The target is a bacterial four helix bundle protein.

Target sequence: MRVKTHKDLDIWKEGIEIVTTVYELTKTFPDFEKYGLTSQMQRAAVSIPSNIAEGAARNSKKEFIQFIYVALGSLSELETLLIISKKLNYLSDERYKLINNKIVDLRKKMLNFLKYLREKCELK

Starting binder: SIDSMTREEAIEEFDEELDEFVEELEELGEYSDEDIEELAAALRKLAEINPKAALRLLRAFRRRR

All structures and all statements about binding here come from prediction, not measurement.

## Variant 1

F61->I + R64->E is predicted to bind far worse than the starting design. In binder helix 3, I61 keeps target W12 and A53 but loses L9. E64 leaves the like charges of target R2 and K4 for W12, A53 and A57. Binder Y31, L39 and L43 also lose contacts, suggesting a wider loosening. The starting design remains the incumbent.

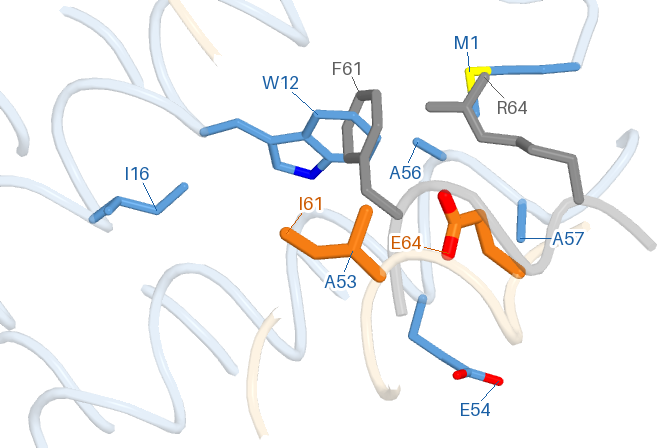
F61->I + R64->E near target W12, A53 and A57, with old side chains gray, new ones orange and target residues blue. These views use one predicted model apiece and draw its polar contacts as dashes; the description keeps to bonds found in a majority of the models.

## Variant 2

With F61->W + R64->E, the modelled interaction gets stronger. W61 retains target L9, W12 and A53 and extends to D8 and A56, while E64 trades the positive neighbors of R64 for target A57. The previous variant also has E64, so tryptophan outperforms isoleucine, plausibly by covering more surface. The contribution of E64 is not isolated. Both substitutions enter the incumbent.

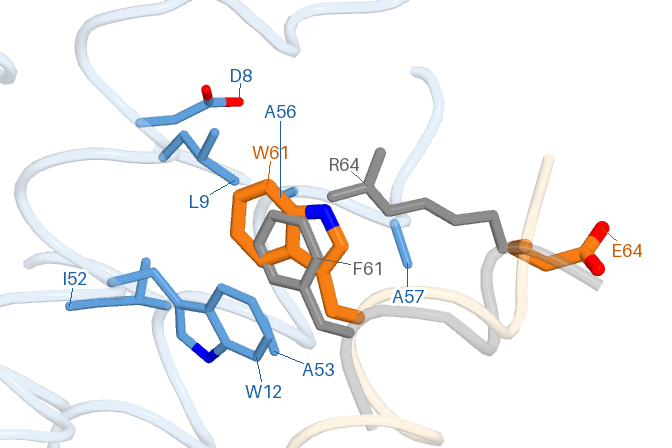
F61->W + R64->E with target D8, L9, W12, A53, A56 and A57.

## Variant 3

L57->V + R65->K is strongly disfavored by the calculation. In the incumbent, L57 rests on target P49 and S50, and R65 lies near the like charge of target K4. The variant cannot be placed reliably, so there are no new contacts to explain the loss.

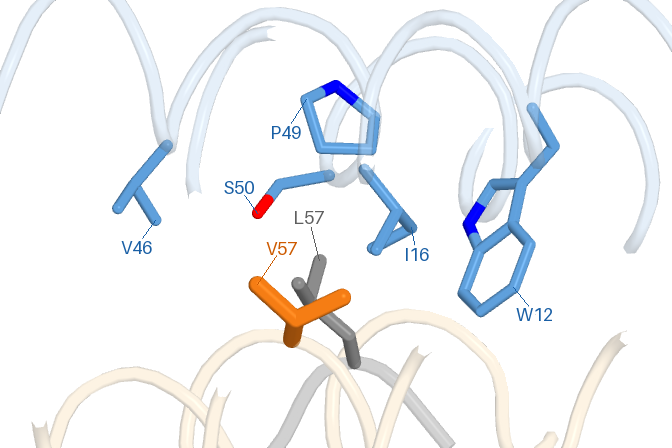
L57->V with target W12, I16, P49 and S50.

## Variant 4

L57->H + R65->Y gives a far poorer predicted binder. Its position on the target is uncertain. Polar histidine may suit the surface at target P49 less well than leucine, but its effect cannot be separated from that of the terminal tyrosine.

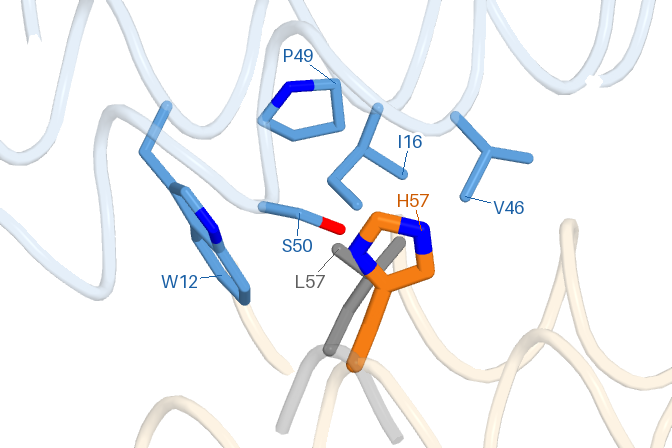
L57->H with target W12, I16, P49 and S50.

## Variant 5

For Y31->S + L39->F, the modelled interaction gets much weaker. The incumbent sets loop residue Y31 against target H6 and L9, and helix 2 residue L39 against target L9, W12 and K13. No trustworthy arrangement emerges for the variant, leaving lost aromatic packing and crowding by phenylalanine as conjectures.

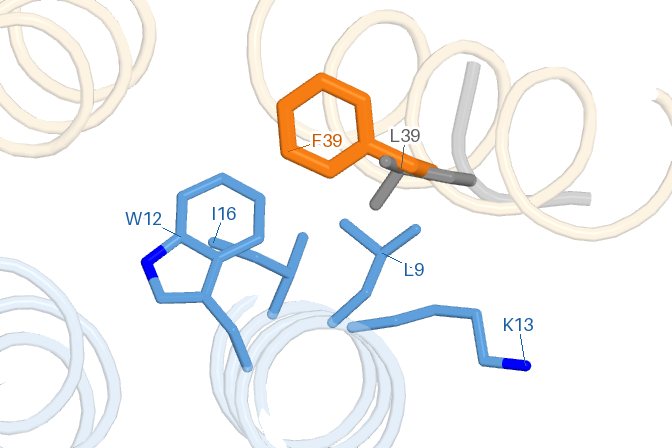
L39->F with target L9, W12, K13 and I16.

## Variant 6

L57->F is predicted to bind worse. The ring keeps target P49, gives up S50 and reaches V19 and V46, while binder L46 gains target T20 and Y23. The added contacts bring no net benefit, perhaps because a rigid ring fits this site less comfortably than leucine.

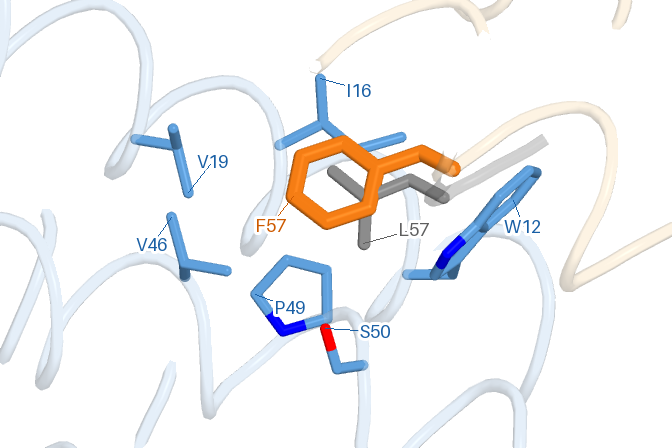
L57->F with target V19, V46, P49 and S50.

## Variant 7

A53->V is favored by the calculation and joins the incumbent. In binder helix 3, alanine has no consistent target contact, whereas valine grazes target V19, Y23 and V46. Binder D35 gains target H6 and binder L46 gains target T20, although binder N50 loses its hydrogen bond to target Y23. A little more nonpolar bulk probably fills spare room.

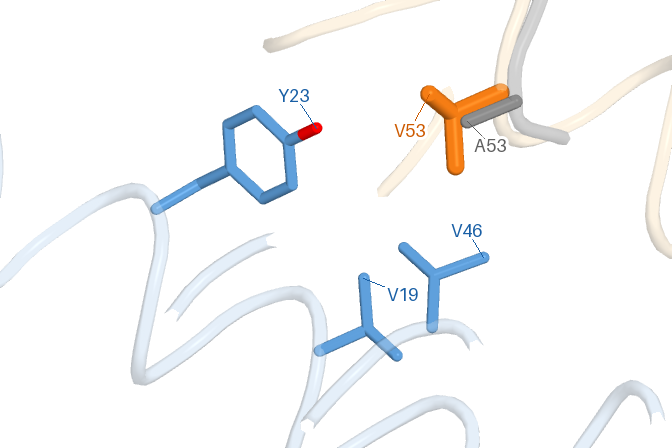
Binder A53->V with target V19, Y23 and V46.

## Variant 8

D35->S + A60->K leaves predicted binding about the same and is not kept. S35 touches target H6 more lightly than aspartate does. Where A60 only brushes target A53, K60 lies against it, hydrogen bonds to target S50 and forms a salt bridge with target E54. The substitutions may offset each other, or both may matter little.

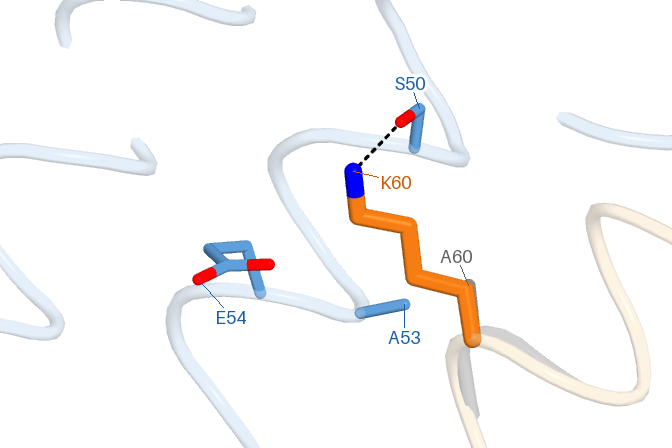
A60->K with target S50, A53 and E54.

## Variant 9

With E38->S, the modelled interaction is essentially unchanged. A hydrogen bond replaces the salt bridge to target K13, suggesting that this helix 2 position does not need a negative charge. The incumbent keeps E38.

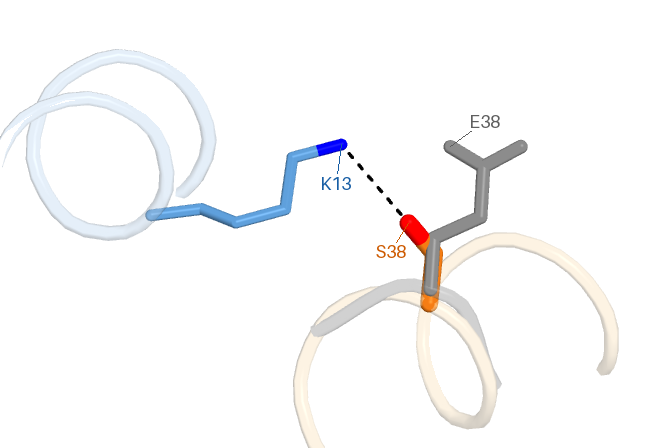
E38->S beside target K13.

## Variant 10

L58->Y makes a poorer predicted binder. Either side chain only skims target W12. Binder L57 gains target I16 and V19, but binder F21 loses its contact with target W12, so the larger tyrosine may act indirectly by disturbing its neighbors.

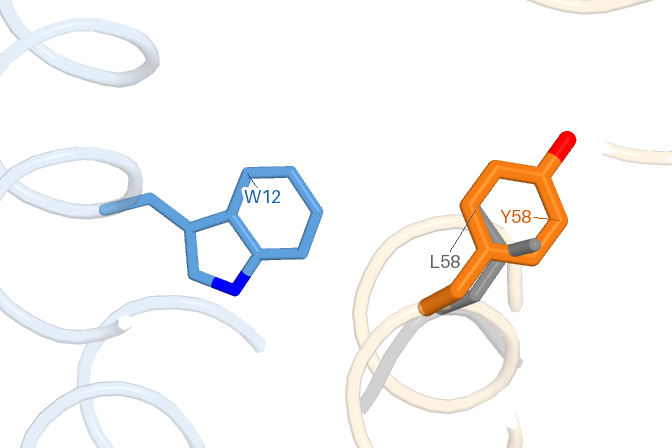
L58->Y beside target W12.

## Variant 11

L57->V + A60->Y is predicted to bind far worse. V57 keeps target P49 and exchanges S50 for W12 and I16. Y60 only grazes target S50, A53 and E54, and binder D35 loses target H6. Every variant replacing L57 has fared worse, which casts suspicion on valine without isolating it.

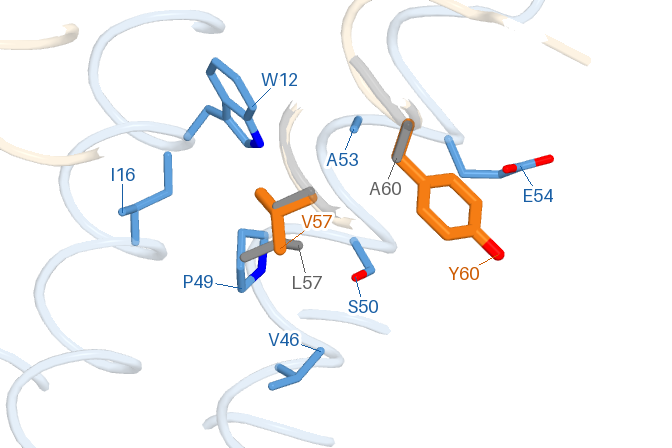
L57->V + A60->Y with target W12, I16, P49, S50, A53 and E54.

## Variant 12

F21->V + E38->Q is neither favored nor disfavored by the calculation, and the incumbent stands. In binder helix 1, V21 loses the ring's contact with target W12, while Q38 swaps the salt bridge to target K13 for a hydrogen bond. Other contacts shift both ways. Gains such as binder L25 on target L9, and a hydrogen bond from binder Y31 to target D8, may compensate for the losses.

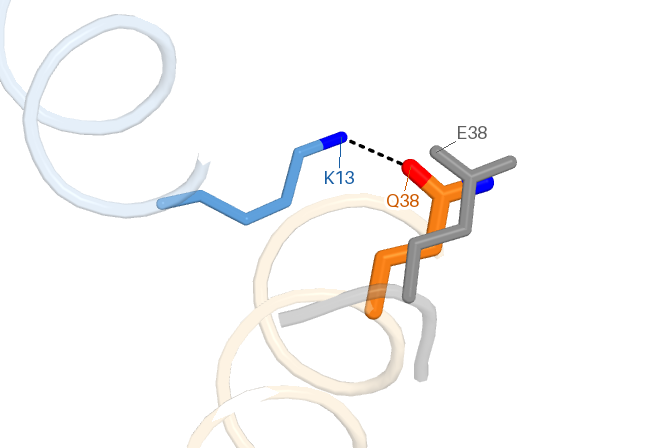
E38->Q beside target K13.

## Variant 13

A42->Q + W61->Y weakens the modelled interaction. Like alanine, Q42 makes only glancing contact with target K13, I16, E17 and T20. Y61 hydrogen bonds to target D8 and makes a backbone hydrogen bond with target K4, but loses target A56. Binder L46 also loses target I16. The new polar contacts may not repay the lost packing, though neither substitution is tested alone.

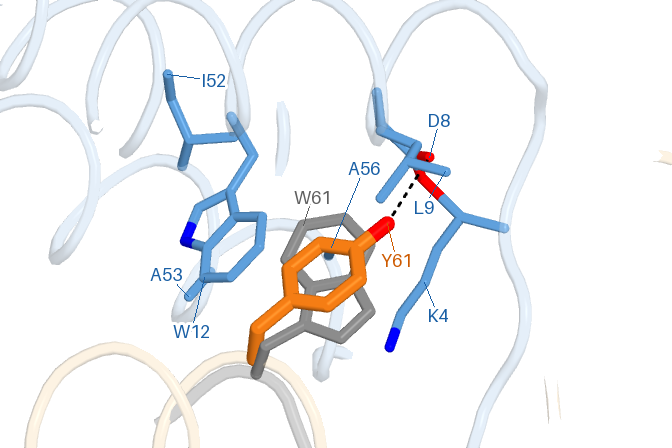
W61->Y with target K4, D8, L9, W12, A53 and A56.

## Variant 14

L25->K + E38->R yields a much poorer predicted binder. In the incumbent, L25 has no persistent target contact and E38 pairs with target K13. The variant has no dependable placement. Arginine might repel target K13, and lysine might disrupt the nonpolar packing of binder helix 1.

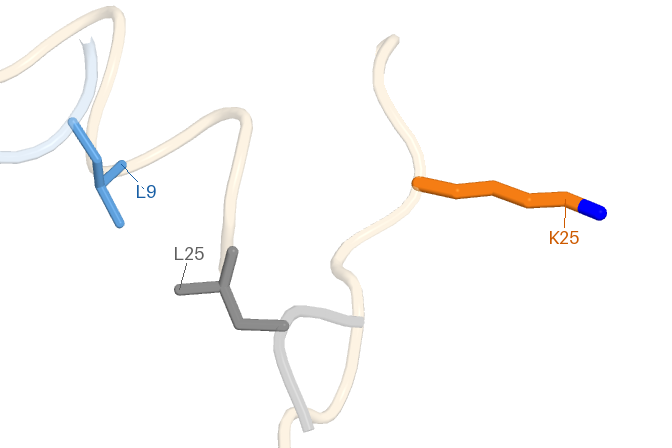
L25->K near target L9, with the variant superimposed on the earlier design's pose.

## Variant 15

R63->M is predicted to bind about as well as the incumbent and is not kept. The salt bridge to target E54 gives way to faint contacts with target R2, E54 and A57, and binder D35 loses target H6. The charge pair appears dispensable.

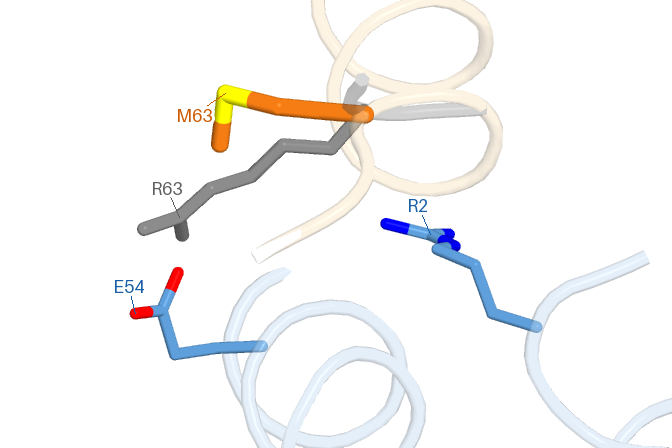
R63->M with target R2 and E54.

## Variant 16

L39->A is predicted to bind better and becomes the incumbent. Alanine keeps target L9 but no longer reaches W12 or K13. Meanwhile, binder L25 gains target L9, binder Y31 hydrogen bonds to target D8, and binder R65 hydrogen bonds to the backbone of target A56. Removing bulk may let the surrounding interface settle more closely.

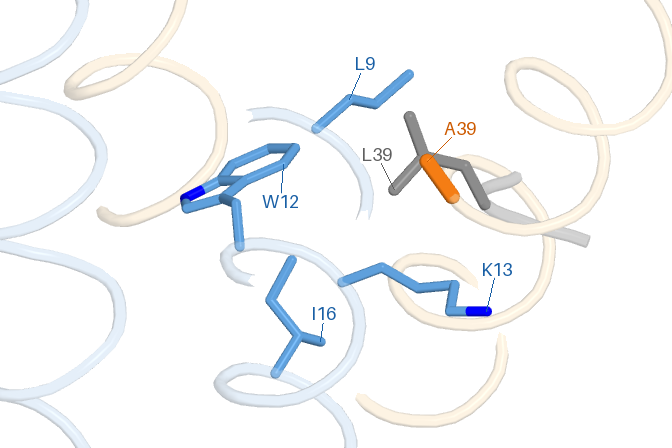
L39->A with target L9, W12, K13 and I16.

## Variant 17

With A39->W + W61->H, the modelled interaction gets far weaker. W39 reaches beyond target L9 to H6 and K13 and hydrogen bonds to target D10. The smaller H61 gains target K4 but loses D8 and A56. Binder L25 loses target L9, and binder Y31 its hydrogen bond to target D8. Both crowding at 39 and reduced coverage at 61 could contribute.

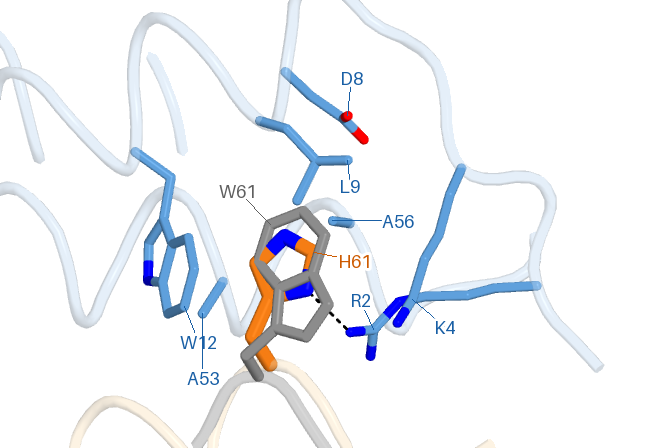
W61->H with target K4, D8, L9, W12, A53 and A56.

## Variant 18

A39->W + R65->Y is heavily disfavored by the calculation. W39 adds target K13 to its L9 contact. Y65 hydrogen bonds to target E54, replacing arginine's contacts with target R2 and A56. The same binder L25 and Y31 contacts vanish again, now with W61 intact, which suggests that bulk at 39 holds this region open.

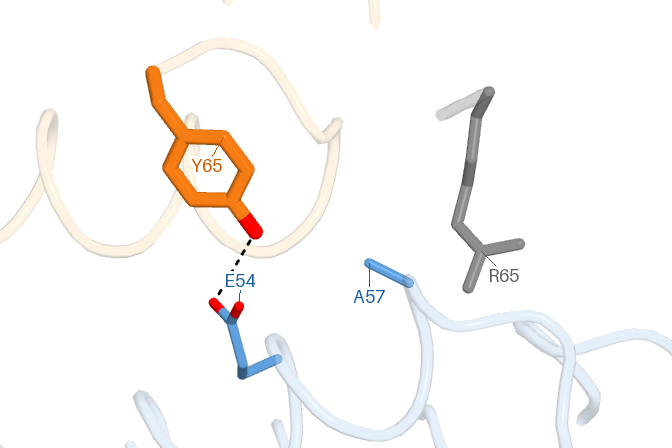
R65->Y near target E54 and A57, with the old binder superimposed on the new pose.

## Variant 19

F21->D + E30->F is a poorer predicted binder than the incumbent. D21 loses target W12, while loop residue F30 lies against target K4 as glutamate does. Binder L25 and R65 lose their contacts with target L9 and A56, respectively, despite gains by binder A39 and L57. Since a variant with V21 is tolerated, a charge in nonpolar surroundings may cost more than the missing ring, though F30 could also be responsible.

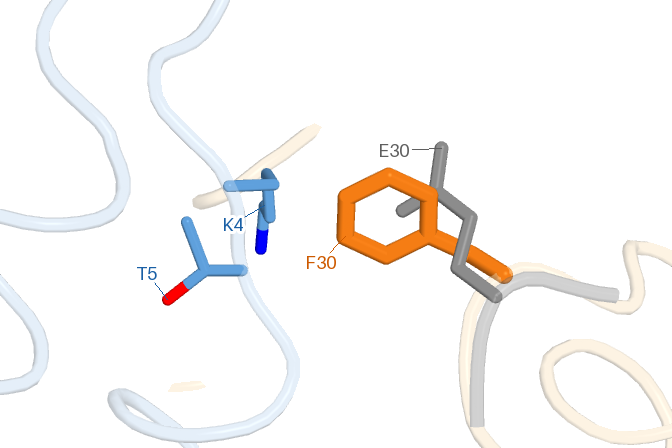
E30->F with target K4 and T5.

## Final design

The best design overall carries L39->A + A53->V + F61->W + R64->E. It is predicted to bind far better than the starting design, and its interface is modelled with confidence.

Final binder: SIDSMTREEAIEEFDEELDEFVEELEELGEYSDEDIEEAAAALRKLAEINPKVALRLLRAWRRER

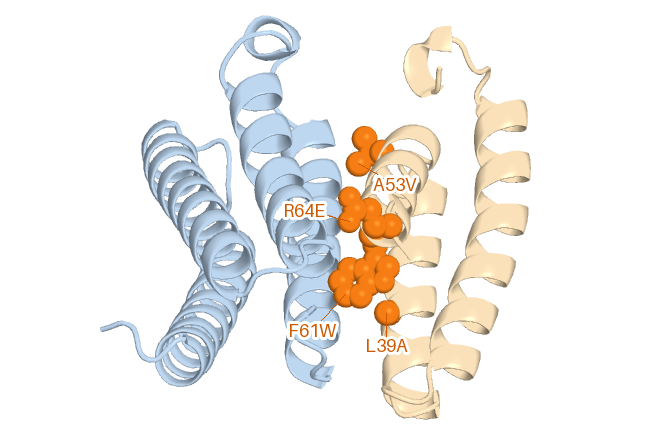
The whole final complex, with the target pale blue, the binder pale orange and side chains that differ from the start as orange spheres.

## What this target wants

The predictions favor a largely nonpolar interface with carefully matched side chain sizes. In binder helix 3, they favor tryptophan at 61, spanning target D8, L9, W12, A53 and A56, and leucine at 57, against target P49 and S50. Valine is preferred to alanine at binder position 53, near target V19, Y23 and V46.

In binder helix 2, a small residue at 39 is favored, apparently letting binder L25 and Y31 engage target L9 and D8. Binder L43, K45, L46 and I49 cover the target helix from W12 to E24, although no variant tests them. Salt bridges seem less important, since neutral polar residues at binder 38 and methionine at 63 are tolerated.

The calculation disfavors phenylalanine at binder 57 and tyrosine at 58. With less certainty, because the substitutions come in pairs, it also argues against aromatic bulk at 39, smaller side chains at 57 or 61, and charges at 21 or 25. Predicted binding appears to depend more on how well neighboring side chains fit together than on how much any one of them touches.